Nanobody design against the ParE protein of Capnocytophaga

The target was ParE, a plasmid stabilization system protein from Capnocytophaga, or possibly one domain of it. The site was a mostly helical surface with a short stretch of strand beside it.

Target sequence: MGKKVKVTWSAVAKIQYYDTLIFWNEHNQSNEYSKKIRAKIKEASSKLSSFPKIGKERPEDREVRQIIVLSHFSLFYRIYEINEDLTEIVIVTFWDNRNDPNKLKF

Starting nanobody, 116 residues: QVQLQESGGGLVQAGGSLRLSCVASGRTDNIRLMVWFRQAPGKERKFVAAIVKDIIEYAESVKGRFTISRDNAKNTVHLQMNSLKPEDTAVYYCHSNDPYSGRSYWGKGTQVTVSS

Structure prediction before any mutation:
């Protein structure tokens, strides 16, 4: 039907994401906030599939783009043109923007 | 300290099935997360499936074909892989971490090879 866009997660990003969900579940003694994070991440992933270039380019590496979720979390991702029929978006980092910025890596 | 050991890999024809297991041992009382990743030759490790308390998630490429399950009595997580395709060929790793210390634990991996 048109060019397919596939969104995949690196191991690093997926671990960071699940660590965040577990942290908030245990901190709050409730899964309400982690459910909200999951819902917004699914929404963001769908937006990336439709609009791969929606994220802001990073000045330190223009091939990395960033979208912000729930004001505090970032998805950092790269876009790869696999062939004429397939684009792959790889989420390379899931980040809590309140963390030490010196530890941020792509 | 946690040790993870994968098993169940092997060579299988396309359309076939395999069941992987990941057994956790050691200090497992803080383990909340069990994730399967896979790594094809020359590529990065990529997410396959996760079980996090009452949450189960799959990569889009494996939905409907793979099923993750947990046996808490044995500290074991299984990955049932059906309708296998050549592109599923990879070393499959299980992963967990301690959310309080941030320590990551990886198994040594099990090879899955799907011939056409």
């Amino acid at each position: 039907m048109g060019k397919k866009v596939k969104v995949t997660w690196s191991a690093v990003a997926k671990i960071q994401y699940y660590d965040t969900l577990i942290f908030w579940n245990e901190h709050n003694q409730s899964n309400e906030y982690s459910k909200k994070i999951r819902a917004k991440i699914k929404e963001a992933s769908s937006k990336l599939s439709s609009f791969p270039k929606i994220g802001k380019e990073r000045p330190e590496d223009r091939e990395v783009r960033q979208i912000i979720v729930l004001s505090h979390f970032s998805l950092f991702y790269r876009i790869y043109e696999i062939n004429e029929d397939l684009t792959e978006i790889v989420i390379v980092t899931f980040w809590d923007n309140r963390n030490d910025p010196n530890k941020l890596k792509f | 300290q946690v040790q993870l050991q994968e098993s169940g890999g092997g060579l299988v024809q396309a359309g076939g099935s395999l069941r992987l297991s990941c057994v956790a041992s050691g200090r497992t009382d803080n383990i909340r997360l069990m994730v399967w990743f896979r790594q094809a030759p020359g590529k990065e490790r990529k997410f396959v499936a996760a079980i996090v308390k009452d949450i189960i998630e799959y990569a889009e490429s494996v939905k409907g074909r793979f099923t993750i399950s947990r046996d808490n009595a044995k500290n074991t997580v299984h990955l049932q892989m059906n309708s296998l395709k050549p592109e599923d060929t990879a070393v499959y790793y299980c992963h967990s971490n301690d959310p309080y210390s941030g320590r990551s634990y990886w198994g040594k991996g099990t090879q899955v090879t799907v011939s056409s």

All structures and outcomes here were computed, so each change in binding is a prediction with no experiment behind it. Residues are numbered sequentially along each chain, without an antibody numbering scheme.

In the starting model, the target's I15, Y18 and I22 formed a largely nonpolar strip covered by the nanobody's CDRs and framework. Around it, the target's K14, D19, E26, R38 and E88 made salt bridges or hydrogen bonds. Each variant was built on and compared with the template, meaning the best nanobody up to that point.

V52P, in CDR2, was predicted to destabilize the complex. The valine had rested against the target's Y18 and I22, and the variant could not be placed reliably. Proline restricts the backbone and lacks an amide hydrogen, so it may have distorted the loop.

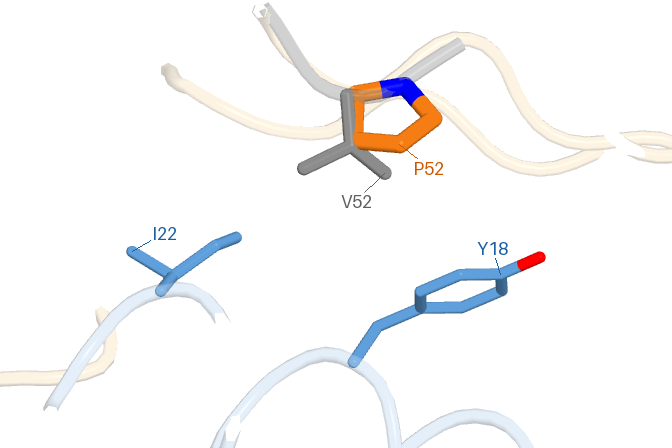
V52P beside the target's Y18 and I22, with the old side chain in gray, the new one in orange and target residues in blue. Only one of the repeated predictions is pictured each time, with dashes for its possible hydrogen bonds; the description keeps to bonds found in a majority of the models.

V35S+H95N+P99L was predicted to destabilize the complex greatly. The original residues had touched the target's Y18, I15 and I22, respectively, and no dependable binding mode remained. Smaller polar residues at 35 and 95 probably covered the strip less well, though the three effects could not be separated.

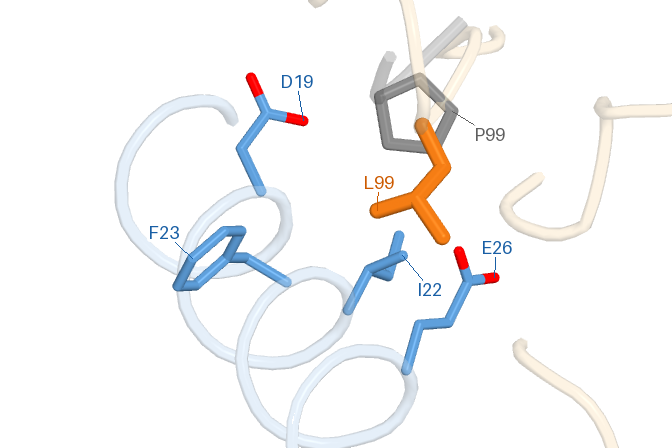
P99L, overlaid on the template's pose, with the target's D19, I22, F23 and E26.

For I55R, in CDR2, the prediction was a large destabilization. The isoleucine had lain against the target's R38. The variant's position was uncertain, but setting one arginine beside another plausibly caused repulsion.

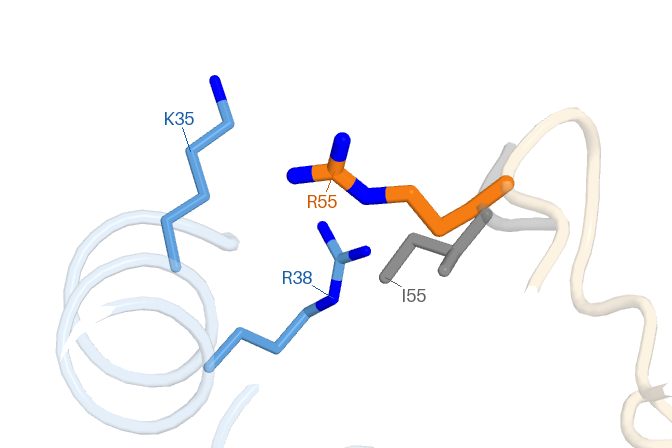
I55R, overlaid on the template's pose, near the target's K35 and R38.

H95W, in CDR3, was predicted to make the complex less stable. Histidine had contacted the target's I15, and the tryptophan variant found no convincing fit. Its larger ring system may have needed more room than was available.

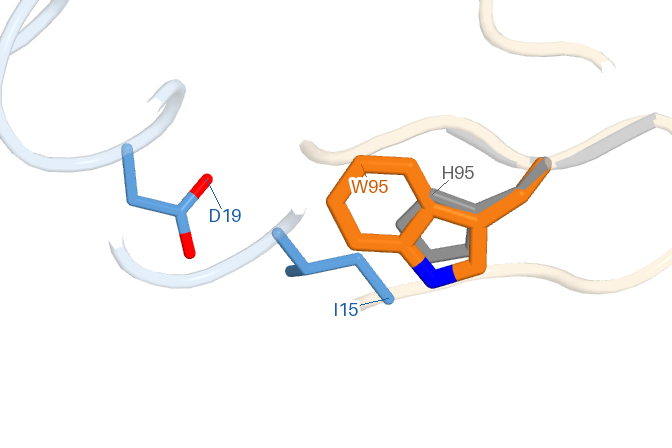
H95W in the template's pose, with the target's I15 and D19.

A strong destabilization was predicted for I55A. Alanine removed most of the side chain that had met the target's R38, and the model settled on no reliable arrangement. With no charge introduced, this suggested that nonpolar bulk mattered at 55.

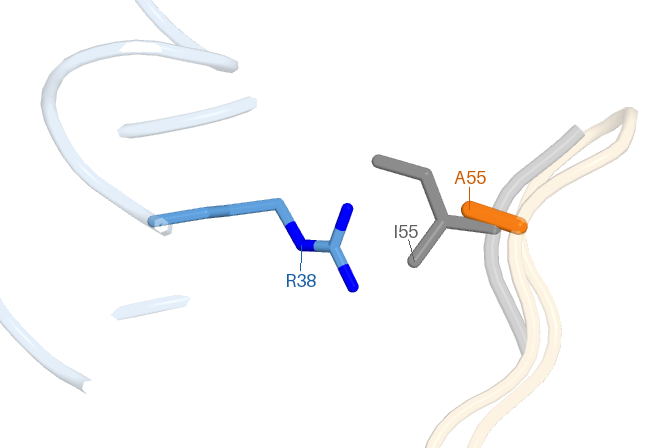
I55A superimposed on the template's pose, next to the target's R38.

L33R+A50R+D54N was expected to destabilize the complex severely. The nanobody's L33 had covered the target's Y18 and I22, A50 had touched Y18, and D54 had only grazed the target's N31. New contacts could not be assigned. Two long, charged side chains on the nonpolar strip were a likely cause, but none of the substitutions was tested alone.

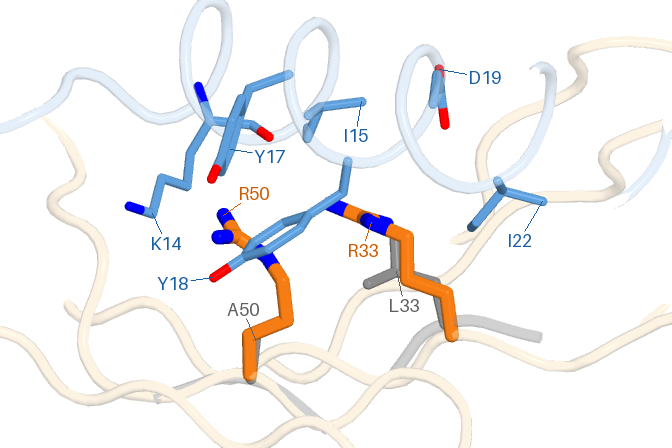
L33R and A50R in the template's pose, with the target's K14, I15, Y17, Y18, D19 and I22.

I55F was predicted to stabilize the complex greatly, and it became the template. Where isoleucine had reached only the target's R38, phenylalanine also met Y18 and L21. A flat ring can lie along an arginine while burying neighboring nonpolar surface, which probably explained the gain. Nearby, the nanobody's D54 gained packing and a hydrogen bond with the target's N31, while V52 lost touch with Y18.

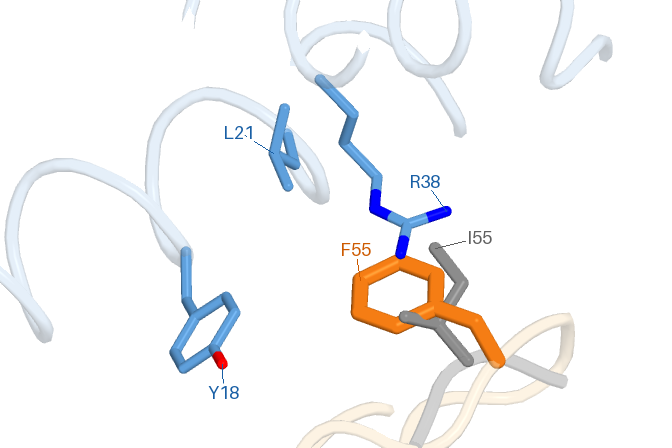
I55F among the target's Y18, L21 and R38.

R32L+E57V+N97S brought a large predicted destabilization. In the template, R32 had formed a salt bridge with the target's E26, E57 had paired with K14 and hydrogen-bonded to Y18, and N97 had hydrogen-bonded to D19. The variant had no trustworthy placement. Removing both salt bridges probably hurt, although the cost of each substitution was unknown.

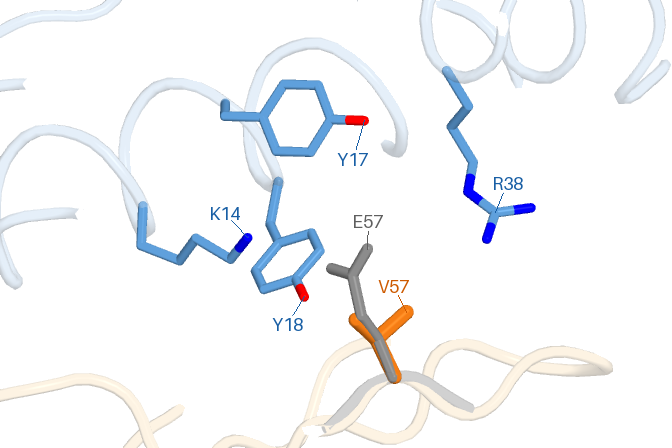
E57V, overlaid on the template's pose, with the target's K14, Y17, Y18 and R38.

F55Y+N97D+Y100E was predicted to leave the complex far less stable. It added a hydroxyl to the ring lying against the target's Y18, L21 and R38, and put acids where N97 and Y100 had hydrogen-bonded to the target's D19 and E26. No clear binding mode emerged. Charge repulsion may have contributed, so the result said little about tyrosine at 55 by itself.

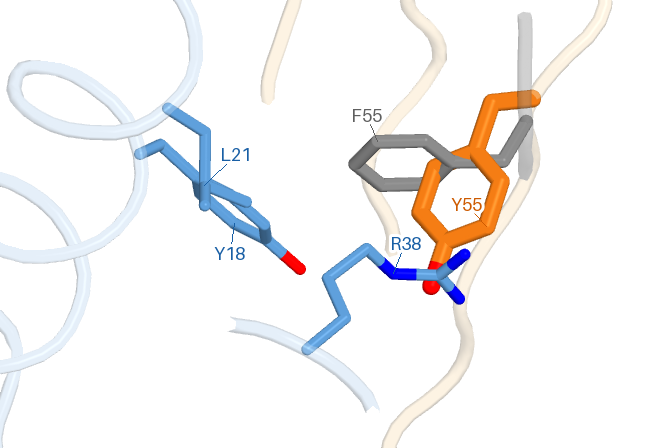
F55Y in the template's pose, beside the target's Y18, L21 and R38.

The models predicted that A50Y+F55Q+E57L would sharply destabilize the complex. All three original residues had touched the target's Y18, and the variant could not be positioned with confidence. Crowding at 50, loss of the ring at 55 and loss of the salt bridge from 57 to the target's K14 were all possible causes.

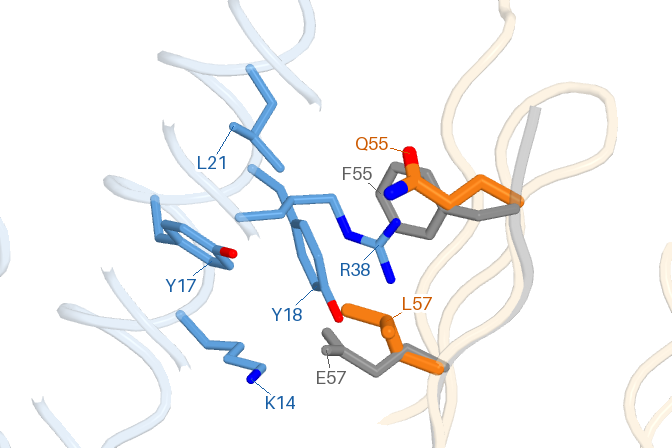
E57L and F55Q, overlaid on the template's pose, with the target's K14, Y17, Y18, L21 and R38.

D54G, in CDR2, was predicted to destabilize the complex. The aspartate had leaned on and hydrogen-bonded to the target's N31, whereas glycine made no lasting contact. A salt bridge gained between the nanobody's K46 and the target's E88 apparently did not compensate.

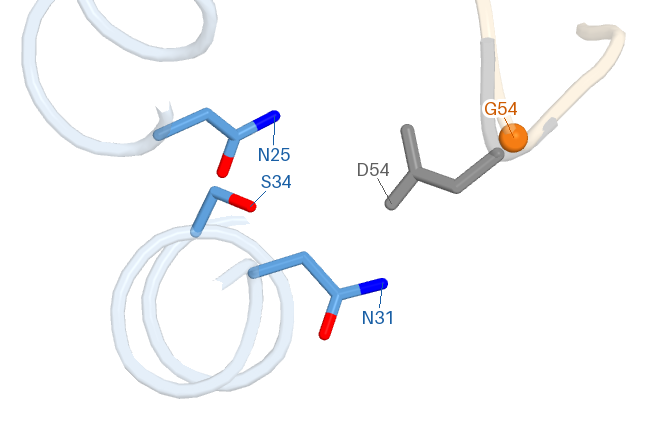
D54G near the target's N25, N31 and S34.

With D54L, the predicted effect was destabilizing. Leucine still touched the target's N31 but could not hydrogen-bond to it. Elsewhere, the nanobody's K46 paired with E88 and its F47 formed a backbone hydrogen bond with the target's W9, while R32 lost contact with I22 and Y100 lost its hydrogen bond to E26. Together with the glycine result, this suggested that the polar group at 54 was useful.

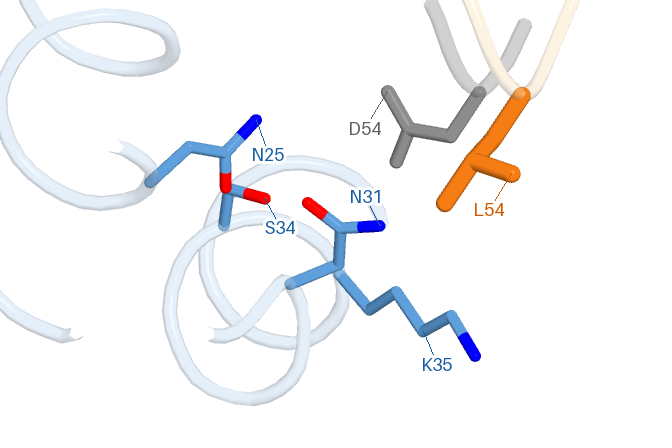
D54L with the target's N25, N31, S34 and K35.

K53L, also in CDR2, was predicted to stabilize the complex and was carried forward as the new template. Lysine had made no consistent contact, but leucine settled against the target's L21, I22 and N25, probably helping by extending the buried nonpolar patch. The framework links from K46 to E88 and from F47 to W9 appeared, and the nanobody's V52 regained Y18. Its D54 packed less closely on N31 but kept the hydrogen bond.

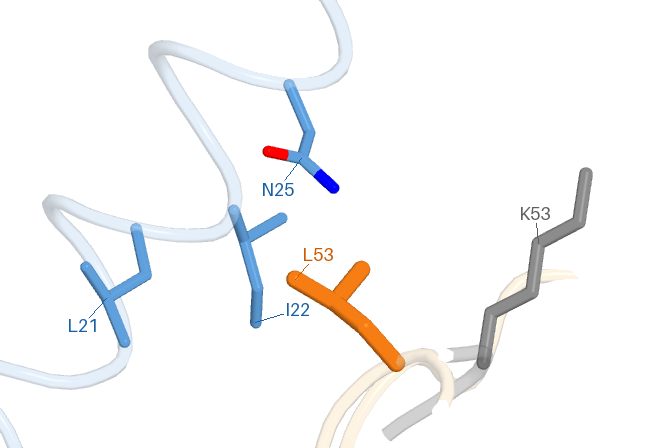
K53L beside the target's L21, I22 and N25.

N97E, in CDR3, was predicted to destabilize the complex substantially. Asparagine had hydrogen-bonded to the target's D19, and the glutamate variant lacked a reliable fit. In this template, a longer side chain carrying the same charge as D19 may have been hard to accommodate.

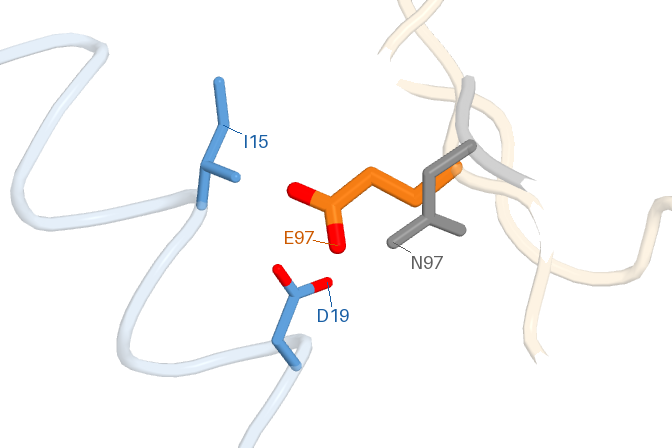
N97E, overlaid on the template's pose, with the target's I15 and D19.

Predicted stability fell with V35L, in CDR1. Both valine and leucine touched the target's Y18, so the contacts did not explain the difference.

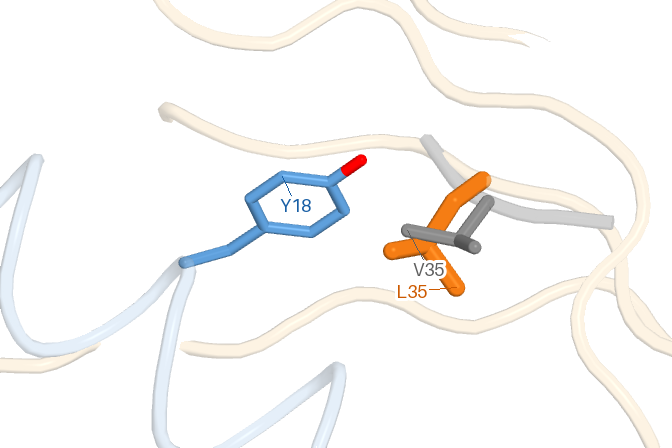
V35L next to the target's Y18.

R32N+L33F+L53I was predicted to be strongly destabilizing. Asparagine at 32 stayed on the target's I22 but lost the salt bridge to E26, and isoleucine at 53 gave up the contacts with L21, I22 and N25. Phenylalanine at 33 kept I22 and added Y18. The losses presumably outweighed that addition, though no substitution was isolated.

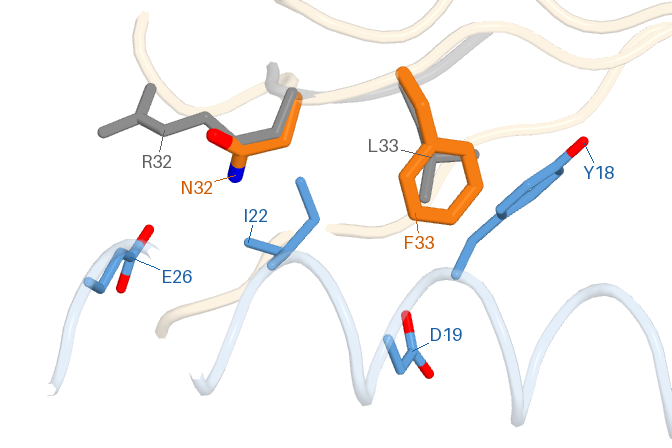
L33F and R32N with the target's Y18, D19, I22 and E26.

F55I, a return to the starting residue, was predicted to destabilize the complex. Isoleucine retained the target's R38 but lost Y18 and L21, and the nanobody's D54 no longer hydrogen-bonded to N31. This supported the value of the ring even with L53 present.

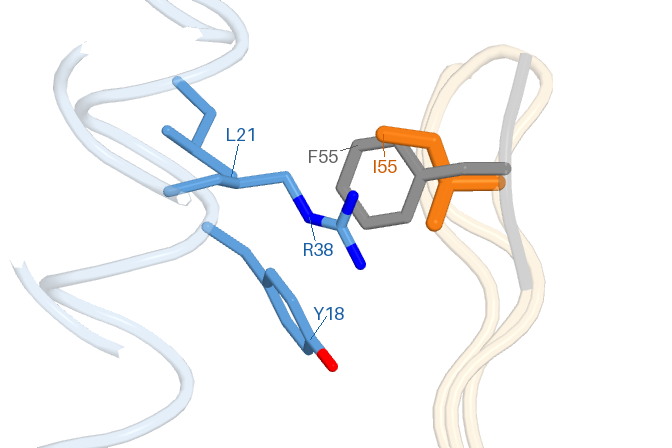
F55I among the target's Y18, L21 and R38.

E57G, in CDR2, gave a large predicted drop in the stability of the complex. The glutamate had formed salt bridges with the target's K14 and R38, and had both touched and hydrogen-bonded to Y18. Glycine could supply none of these side-chain interactions, a likely reason why no dependable binding mode was found.

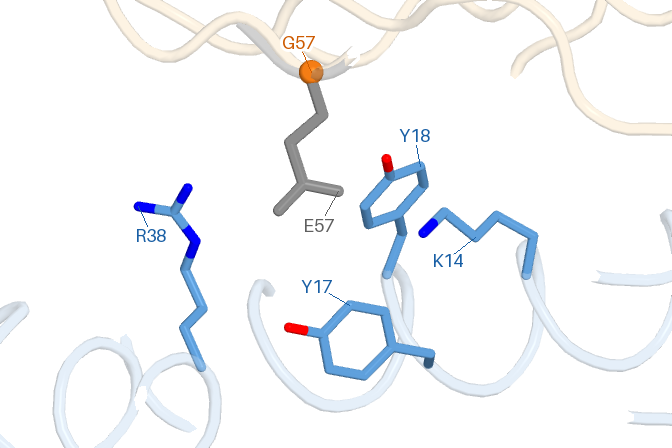
E57G in the template's pose, with the target's K14, Y17, Y18 and R38.

L33S+N97E+P99G was predicted to stabilize the complex, and it replaced the template. Serine at 33 only brushed the target's I22, where leucine had packed. Glycine at 99 lightly touched I22 and E26, where proline had by then no regular contact. Glutamate at 97 exchanged the hydrogen bond to the target's D19 for packing against D19 and I22, with the two negative charges close together. These contacts did not readily explain the gain. Since N97E alone had been strongly unfavorable, the smaller neighbors may have given it room or let CDR3 relax, but the credit belonged to the combination.

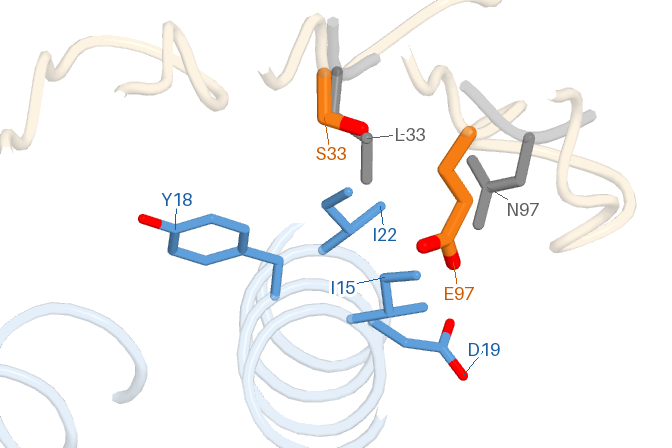
N97E and L33S with the target's I15, Y18, D19 and I22.

That variant, L33S+K53L+I55F+N97E+P99G relative to the start, was the best overall. Its interface was modelled with confidence, and it was predicted to form a far more stable complex than the starting nanobody.

Final nanobody: QVQLQESGGGLVQAGGSLRLSCVASGRTDNIRSMVWFRQAPGKERKFVAAIVLDFIEYAESVKGRFTISRDNAKNTVHLQMNSLKPEDTAVYYCHSEDGYSGRSYWGKGTQVTVSS

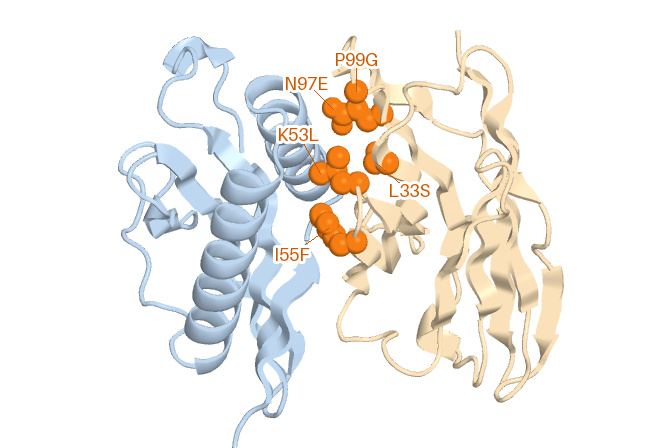
The whole final complex, with the target in pale blue, the nanobody in pale orange and side chains that differ from the start as orange spheres.

Overall, the predictions favored a binder that covered the target's I15, Y18, L21 and I22 with closely fitting, mostly nonpolar side chains. CDR2 carried the clearest gains, with phenylalanine at 55 spanning Y18, L21 and R38, and leucine at 53 reaching L21, I22 and N25. The nanobody's V35, A50 and V52 stayed against Y18, and H95 against I15. Framework residues F37, F47 and W106 completed the cover, while R45 and F47 made backbone hydrogen bonds to the target's A11 and W9.

Around that core, the predictions favored complementary polar groups, above all glutamate at 57 for the target's K14, R38 and Y18, and aspartate at 54 for N31. Arginine at 32 and lysine at 46 paired with the target's E26 and E88, though neither was tested alone. The predictions disfavored proline at 52, the larger leucine at 35 or tryptophan at 95, a small or positively charged residue at 55, and loss of the acid at 54 or 57. Glutamate at 97, beside the target's D19, was favored only together with serine at 33 and glycine at 99.